# Recognizing an Acidic Rim and an Exposed Strand Surface on Ribosome-Binding Factor A

A surface that mixes charged side chains, exposed backbone and nonpolar groups poses a problem of dehydration. Covering the nonpolar groups is favorable, but each polar group stripped of water needs a new partner. Ribosome-binding factor A from the Parcubacteria group presents such a site, where a glutamate-rich helix end runs through a loop into β-strands.

Target sequence: MNYRSERLTKVFEEELSRIIERELEFPGAIVTITSVQFSDKLEHANIGFSVFPSEKAEESLETLNENKFELRRTLAKKVTMKTMPQIDFKIDHGSENAAVVEKLLIDDNNK

Starting minibinder, 63 residues: SPDEDLSRAELIRLADKAIRLMDRISDDLKYGRYHGQSPEMLIRKARNYAEVLEMPEELMRQQ

Co-folded model of the target and the binder:
């Protein structure tokens, strides 16, 4: 088992979620990070997120994209990586209800 | 509309998340842990989470 890769992903996701919650506002919405997927050499991080209510999803994506360089800069201060990946955000649509519920259960149960 | 199909369990979990976030903000205000934010920004965020909680049934149908 590769604990370093899994641990890095978890720390990255947790810190990014915390930074987003603290530094950004999403009026009328709750934004939840649902996935982090790194490219092979950690040059890119593909970040999935869900938005409640779903009508706020595009607006939330715009807010995230407008701030992604500052989010990356702040994240680099909190997570030790040789090269901090570029951050790319995508909306988690079709499975967002099931994915959000399953992720909350996993985090709550420490699976 | 995808939100029209949220189950009761999903709504409860969203509410629980919103409440936990509001509790964190309350603690940050109480202990002066602003993390580069103004007190007004923290209060605005807590109000946002409360407002989202207040619209569950209408959000089921529209949003």
């Amino acid at each position: 088992m590769n604990y370093r890769s899994e641990r890095l992903t978890k720390v990255f996701e947790e810190e990014l979620s915390r930074i987003i919650e603290r530094e950004l506002e999403f009026p009328g919405a709750i934004v939840t990070i649902t996935s982090v997927q790194f490219s092979d050499k950690l040059e890119h991080a593909n970040i999935g997120f869900s938005v409640f209510p779903s009508e706020k999803a595009e607006e939330s994506l715009e807010t995230l994209n407008e701030n992604k360089f500052e989010l990356r800069r702040t994240l680099a201060k909190k997570v030790t990586m040789k090269t901090m990946p570029q951050i790319d955000f995508k909306i988690d649509h079709g499975s967002e209800n099931a994915a959000v519920v399953e992720k909350l259960l996993i985090d709550d149960n420490n699976k | 509309s995808p939100d029209e199909d949220l189950s009761r369990a999903e709504l409860i979990r969203l509410a629980d998340k919103a409440i936990r976030l509001m509790d964190r903000i309350s603690d940050d205000l109480k202990y002066g842990r602003y993390h580069g934010q103004s007190p007004e920004m923290l209060i605005r965020k807590a109000r946002n989470y409360a407002e989202v909680l207040e619209m569950p049934e209408e959000l089921m149908r529209q949003q």

All structures and effects described here came from computational assessment of the interface, not from experiment. Each step mutated the current lead, initially the starting design, and was compared with it.

## 1. Leu6→Val/Tyr49→Trp/Leu59→Phe

Binder Leu6 lay in the N-terminal loop, and Tyr49 and Leu59 in helix 2. The starting design had no reliable placement, so their partners were unknown. The variant ranked lower. It could not be placed either, leaving the decrease unexplained.

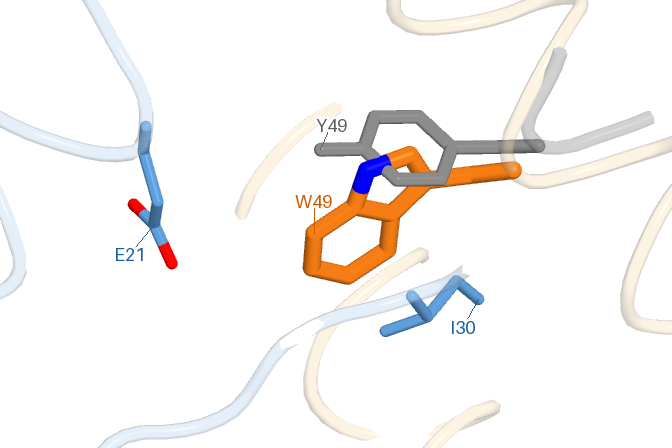
Tyr49→Trp near target Glu21 and Ile30, with the old side chain gray, the new one orange and target residues blue. Throughout, dashed lines are the polar contacts of just the one model drawn; only those that persist from model to model count as bonds in the text.

## 2. Met41→Lys/Arg47→Lys

These helix 2 mutations, also at positions without assignable contacts, added one positive charge and exchanged another. Predicted affinity was essentially unchanged, and the starting design stayed. The binding geometry remained uncertain.

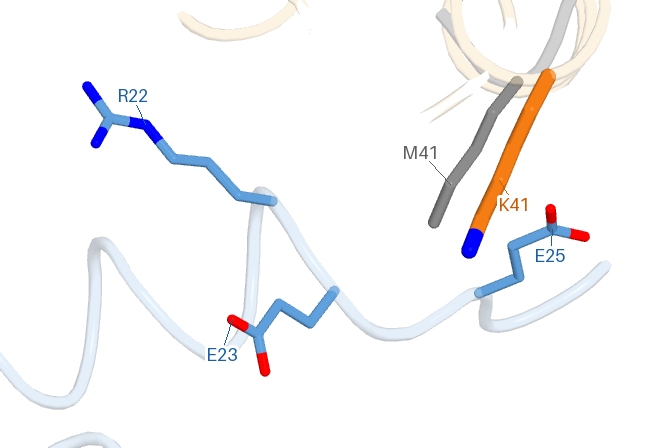
Met41→Lys with target Arg22, Glu23 and Glu25.

## 3. Leu21→Phe/Arg24→Glu

Neither helix 1 residue had a defined partner. Predicted affinity increased, and the variant became the current lead. Binder Phe21 lay against target Glu21, while binder Glu24 formed a salt bridge with target Arg18 despite the nearby negative charge of target Glu21. The broader ring, the charge reversal or both may have given the complex its defined orientation.

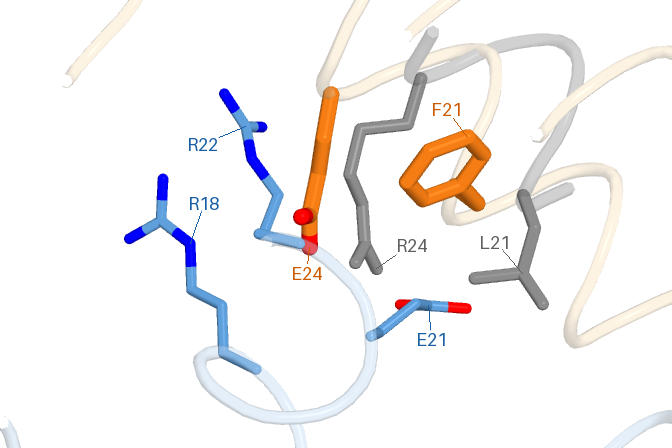
Leu21→Phe/Arg24→Glu with target Arg18, Glu21 and Arg22.

## 4. Leu14→Phe/Met41→Ser/Leu53→Phe

Both binder leucines touched target Ile30, and Leu14, in helix 1, also reached target Phe52. Met41 rested on target Glu23 and Glu25. The variant ranked far lower and lost its defined placement. Two added rings may have crowded the nonpolar patch, although shortening residue 41 could also have contributed.

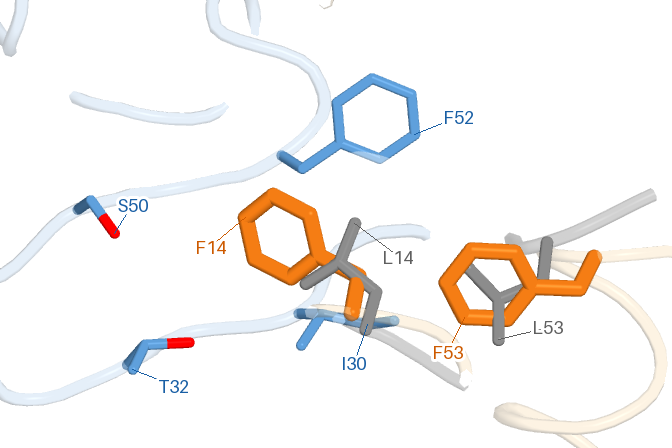
Leu14→Phe/Leu53→Phe overlaid on the earlier pose, with target Ile30, Thr32, Ser50 and Phe52.

## 5. Lys17→Leu/Leu53→Asn

Binder Lys17 formed a salt bridge with target Glu21 and, like Leu53, touched target Ile30. Predicted affinity decreased sharply, and no dependable complex emerged. Removing an ion pair and placing an amide beside a hydrocarbon were both plausible costs.

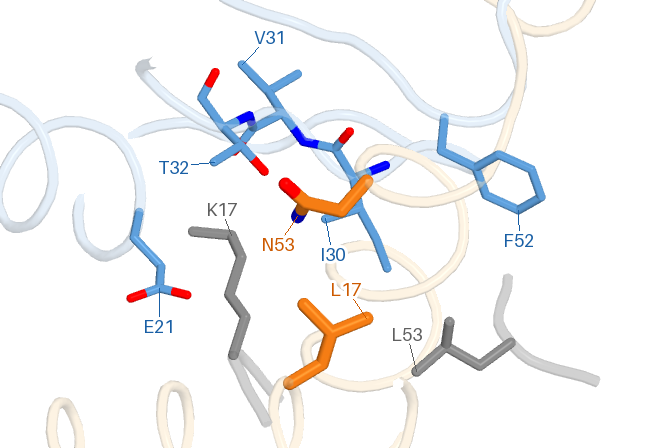
Lys17→Leu/Leu53→Asn overlaid on the earlier pose, with target Glu21, Ile30 and Phe52.

## 6. Lys45→Arg/Leu53→Ala

Binder Lys45 donated hydrogen bonds to the backbone of target Glu21 and Leu24, while Leu53 covered target Ile30. This pair ranked far lower, with no trustworthy orientation. Every replacement of Leu53 had accompanied a large decrease, suggesting a need for leucine's size and shape, but none was tested alone.

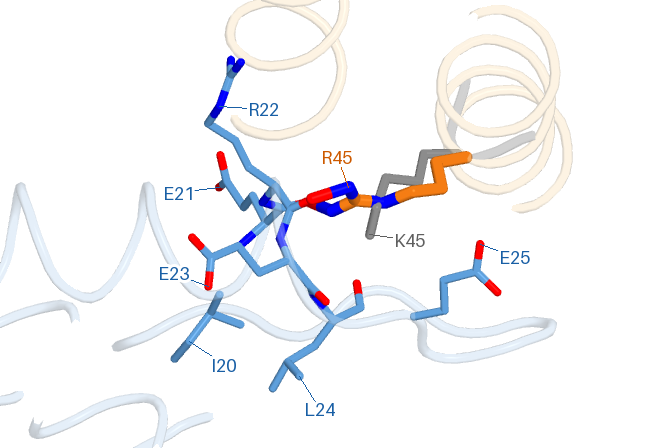
Lys45→Arg beside target residues Ile20 through Glu25.

## 7. Arg13→Tyr/Arg44→Tyr

Binder Arg13 only grazed target Thr32, whereas Arg44 formed a salt bridge with target Glu25. A large decrease in predicted affinity followed, and the placement became uncertain. Neutral tyrosine cannot replace an ion pair, making position 44 the likelier cause, though not a proven one.

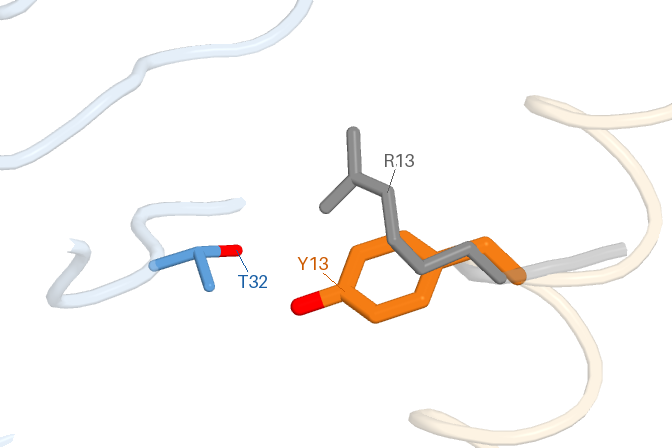
Arg13→Tyr overlaid on the earlier pose, with target Thr32.

## 8. Leu6→Arg/Met55→Lys

Binder Leu6 touched target Phe52, and Met55, in helix 2, had no persistent partner. The variant ranked higher, and both mutations were carried forward. Arg6 merely brushed target Ser95 and Lys55 made no lasting contact, so the contacts did not explain the gain.

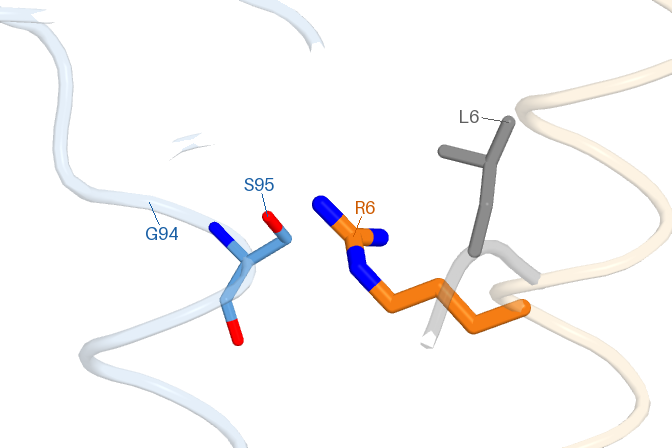
Leu6→Arg with target Gly94 and Ser95, the old binder overlaid on the new pose.

## 9. Met41→Lys/Lys45→Met/Pro56→Val

In helix 2, Met41 lay on target Glu23 and Glu25, Lys45 bonded to the backbone of target Glu21 and Leu24, and Pro56 had no regular contact. Predicted affinity increased, giving a new current lead.

Binder Lys41 now hydrogen-bonded to the backbone of target Glu23, Met45 lay against target Arg22 and Glu25, and Val56 reached target Phe52. The binder shifted: its Asp3 engaged target Phe52, Pro53 and Ser54, while its Arg13 left target Thr32 and its Leu14 left target Ile30. Replacing proline may have steadied the helix while adding nonpolar contact, but the contributions could not be separated.

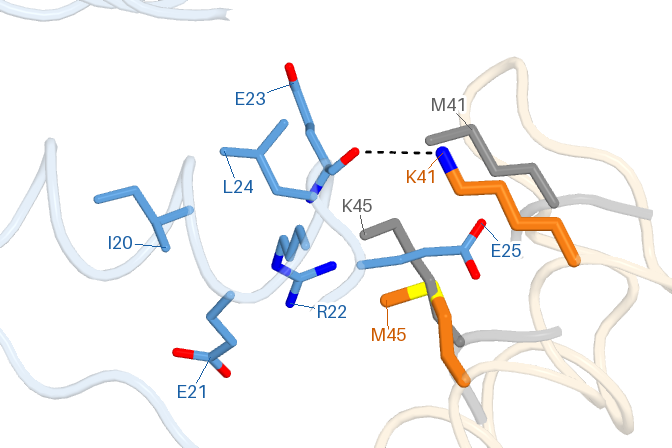
Met41→Lys/Lys45→Met beside target residues Ile20 through Glu25.

## 10. Ala18→His

Binder Ala18, in helix 1, made glancing contact with target Ile30. This single mutation ranked far lower and left no reliable complex. The imidazole ring was probably too large or too polar for a space that had held a methyl group.

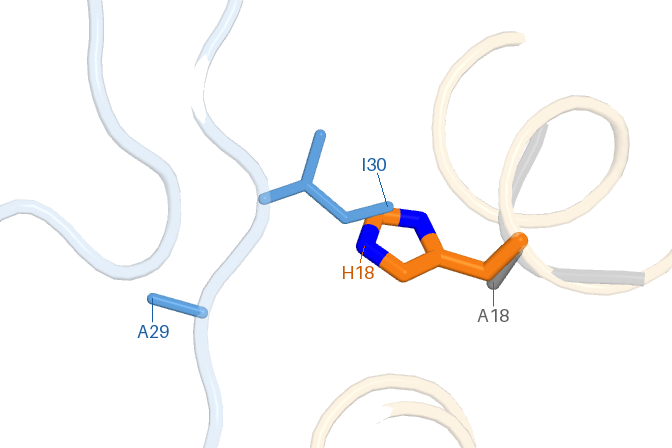
Ala18→His overlaid on the earlier pose, with target Ala29 and Ile30.

## 11. Asp5→Gly/Glu10→Leu

Neither loop residue Asp5 nor helix 1 residue Glu10 touched the target consistently. Predicted affinity decreased steeply, and the binder could not be positioned with confidence. Direct contacts offered no explanation, though these acids may have supported the binder's own N-terminal structure.

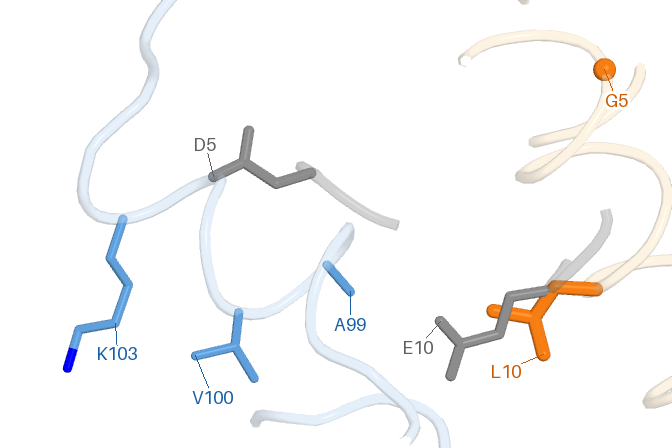
Asp5→Gly/Glu10→Leu with target Ala99, Val100 and Lys103.

## 12. Glu4→Ser

Binder Glu4, in the same loop, had no stable partner on the target. The ranking hardly moved, and the mutation was not kept. Serine also made no lasting contact, consistent with a position facing solvent.

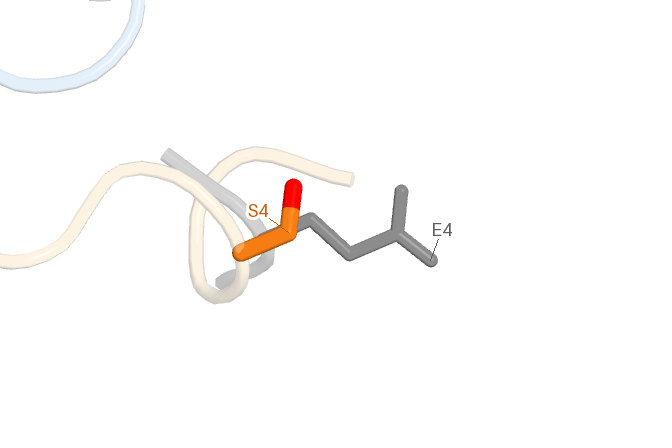
Glu4→Ser, with no target residue near enough to be drawn.

## 13. Asp3→Met/Glu24→Asp

Binder Asp3 touched target Phe52 and Pro53 and hydrogen-bonded to target Ser54. Binder Glu24 by now paired with target Arg22. The variant ranked far lower. Met3 found no steady partner, and Asp24 lost the salt bridge while staying near the like charge of target Glu21. The binder shifted, taking its Arg6 and Leu11 off target Phe52. Either lost polar anchor could have been responsible.

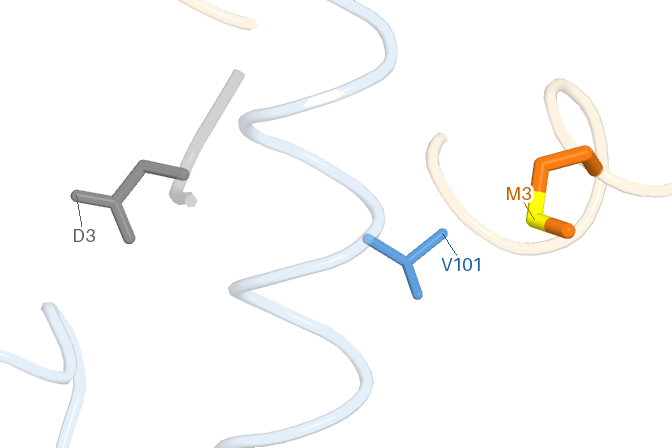
Asp3→Met with target Val101, the old binder overlaid on the new pose.

## 14. Arg6→Lys/Lys55→Arg

In the current lead, both binder residues rested on target Phe52, and Lys55 also met target Pro53. Predicted affinity stayed about level, so the lead was unchanged. The replacements preserved those contacts, and binder Arg55 added a salt bridge to target Glu55. That pair may have been too exposed to water to yield much.

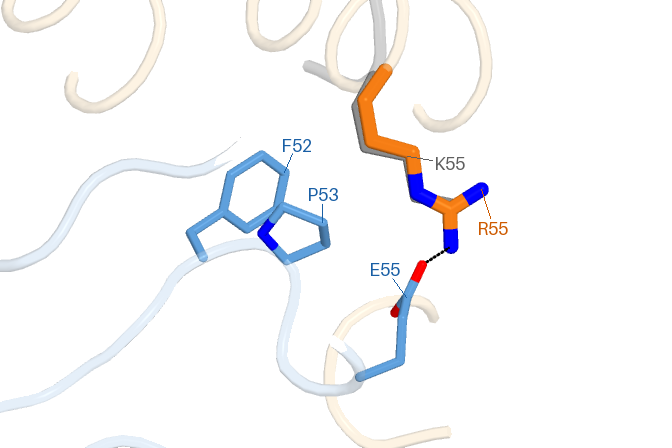
Lys55→Arg with target Phe52, Pro53 and Glu55.

## 15. Asn48→Asp/Tyr49→Asn

In helix 2, Asn48 touched target Pro27 and Tyr49 covered target Ile30. Predicted affinity decreased greatly, and the binding geometry was no longer defined. Likely costs were the loss of aromatic cover and a carboxylate placed near the target loop's carbonyls.

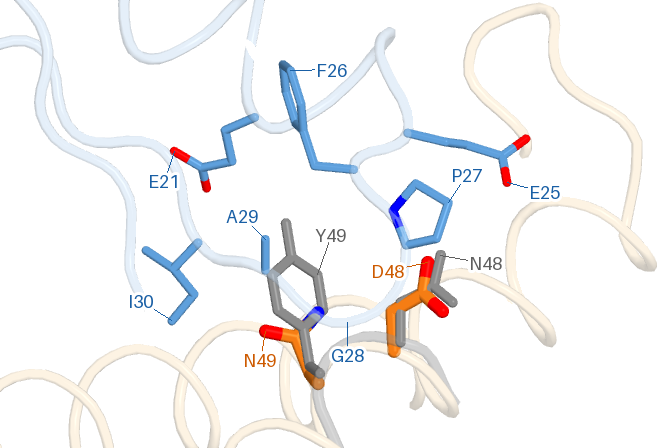
Asn48→Asp/Tyr49→Asn overlaid on the earlier pose, with target Glu21 and Glu25 through Ile30.

## 16. Val52→Gln

Binder Val52, in helix 2, contacted target Gly28, Ala29, Ile30 and Phe52. The variant ranked higher and became the current lead. Gln52 kept these contacts except that with target Phe52. Binder Arg6 gained a hydrogen bond to target Ser54, Lys17 bonded to the backbone of target Val31, and Leu14 returned to target Ile30, although binder Leu11, Asn48 and Glu51 lost some packing. The benefit therefore seemed indirect, arising from better seating of other residues.

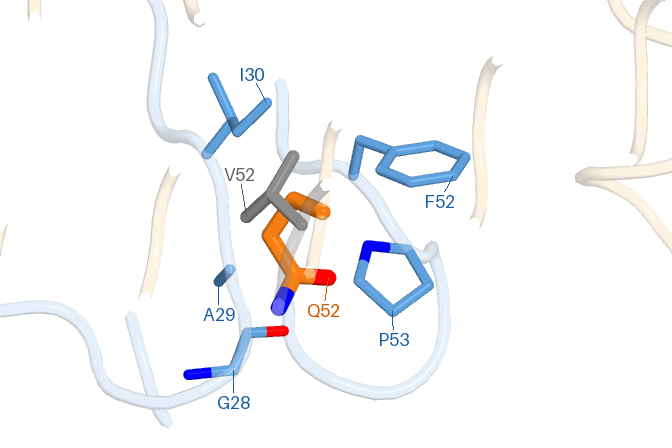
Val52→Gln with target Gly28, Ala29, Ile30, Phe52 and Pro53.

## 17. Leu14→Phe/Lys17→Gln

Binder Leu14 spanned target Ile30 and Phe52, while Lys17 paired with target Glu21 and hydrogen-bonded to target Val31 and Thr32. The variant ranked far lower and had no credible placement. As in steps 4 and 5, excess bulk at position 14 or lost charge at position 17 offered an explanation, but neither was isolated.

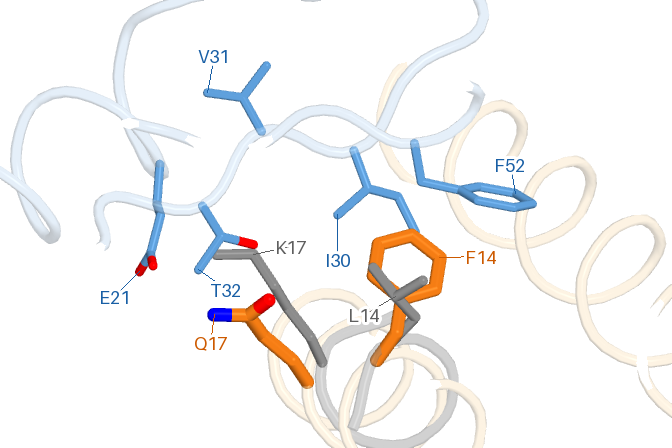
Leu14→Phe/Lys17→Gln overlaid on the earlier pose, with target Glu21, Ile30, Val31, Thr32 and Phe52.

## 18. Lys41→Leu/Arg44→His/Lys55→His

Binder Lys41 bonded to the backbone of target Glu23, Arg44 paired with target Glu25, and Lys55 lay on target Phe52. Predicted affinity decreased by a wide margin, leaving the orientation unresolved. Since histidine is mostly uncharged at neutral pH, the variant probably lost its charge complement to the acidic rim.

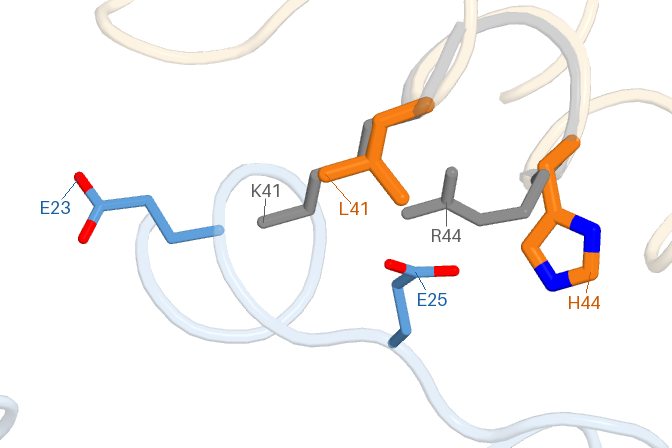
Lys41→Leu/Arg44→His overlaid on the earlier pose, with target Glu23 and Glu25.

## The resulting design and the preferences of the site

The best design arose in step 16 and also carried the mutations of steps 3, 8 and 9. It ranked far higher than the start and had a confidently predicted interface.

Its sequence: SPDEDRSRAELIRLADKAIRFMDEISDDLKYGRYHGQSPEKLIRMARNYAEQLEKVEELMRQQ

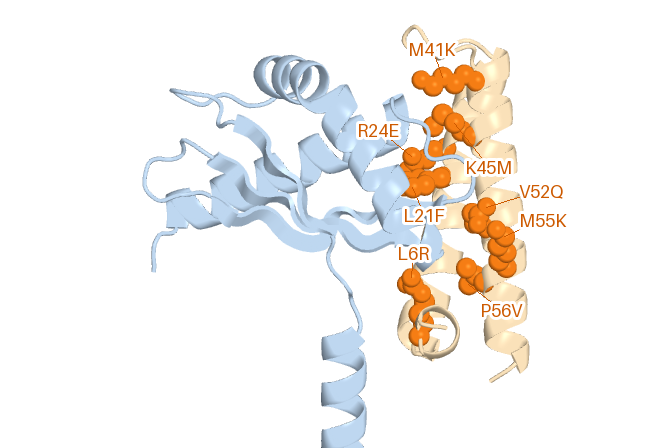
The whole final complex, with the target pale blue, the binder pale orange and side chains that differ from the start as orange spheres.

The predictions favored positive charge along the acidic rim: binder Lys17 at target Glu21, Arg44 at target Glu25, and Lys41 at the backbone of target Glu23. Binder Phe21 and Met45 supplied packing beside these charges.

Over target Ile30 and Phe52, they favored closely fitted, largely nonpolar side chains, namely binder Leu14, Tyr49, Val56 and Leu59, with a small residue at position 18. The target loop from Phe26 to Ala29 was met by neutral amides, with binder Asn48 bonding to its backbone and Gln52 lying alongside. Binder Asp3 and Arg6 provided hydrogen bonds to target Ser54.

The predictions disfavored histidine at binder position 18, along with variants that removed the rim-facing cations, enlarged Leu14, or replaced Leu53, Asp3 or the Asn48 and Tyr49 pair. Apart from position 18, these cautions rested on combined mutations and remained inferences for any single residue.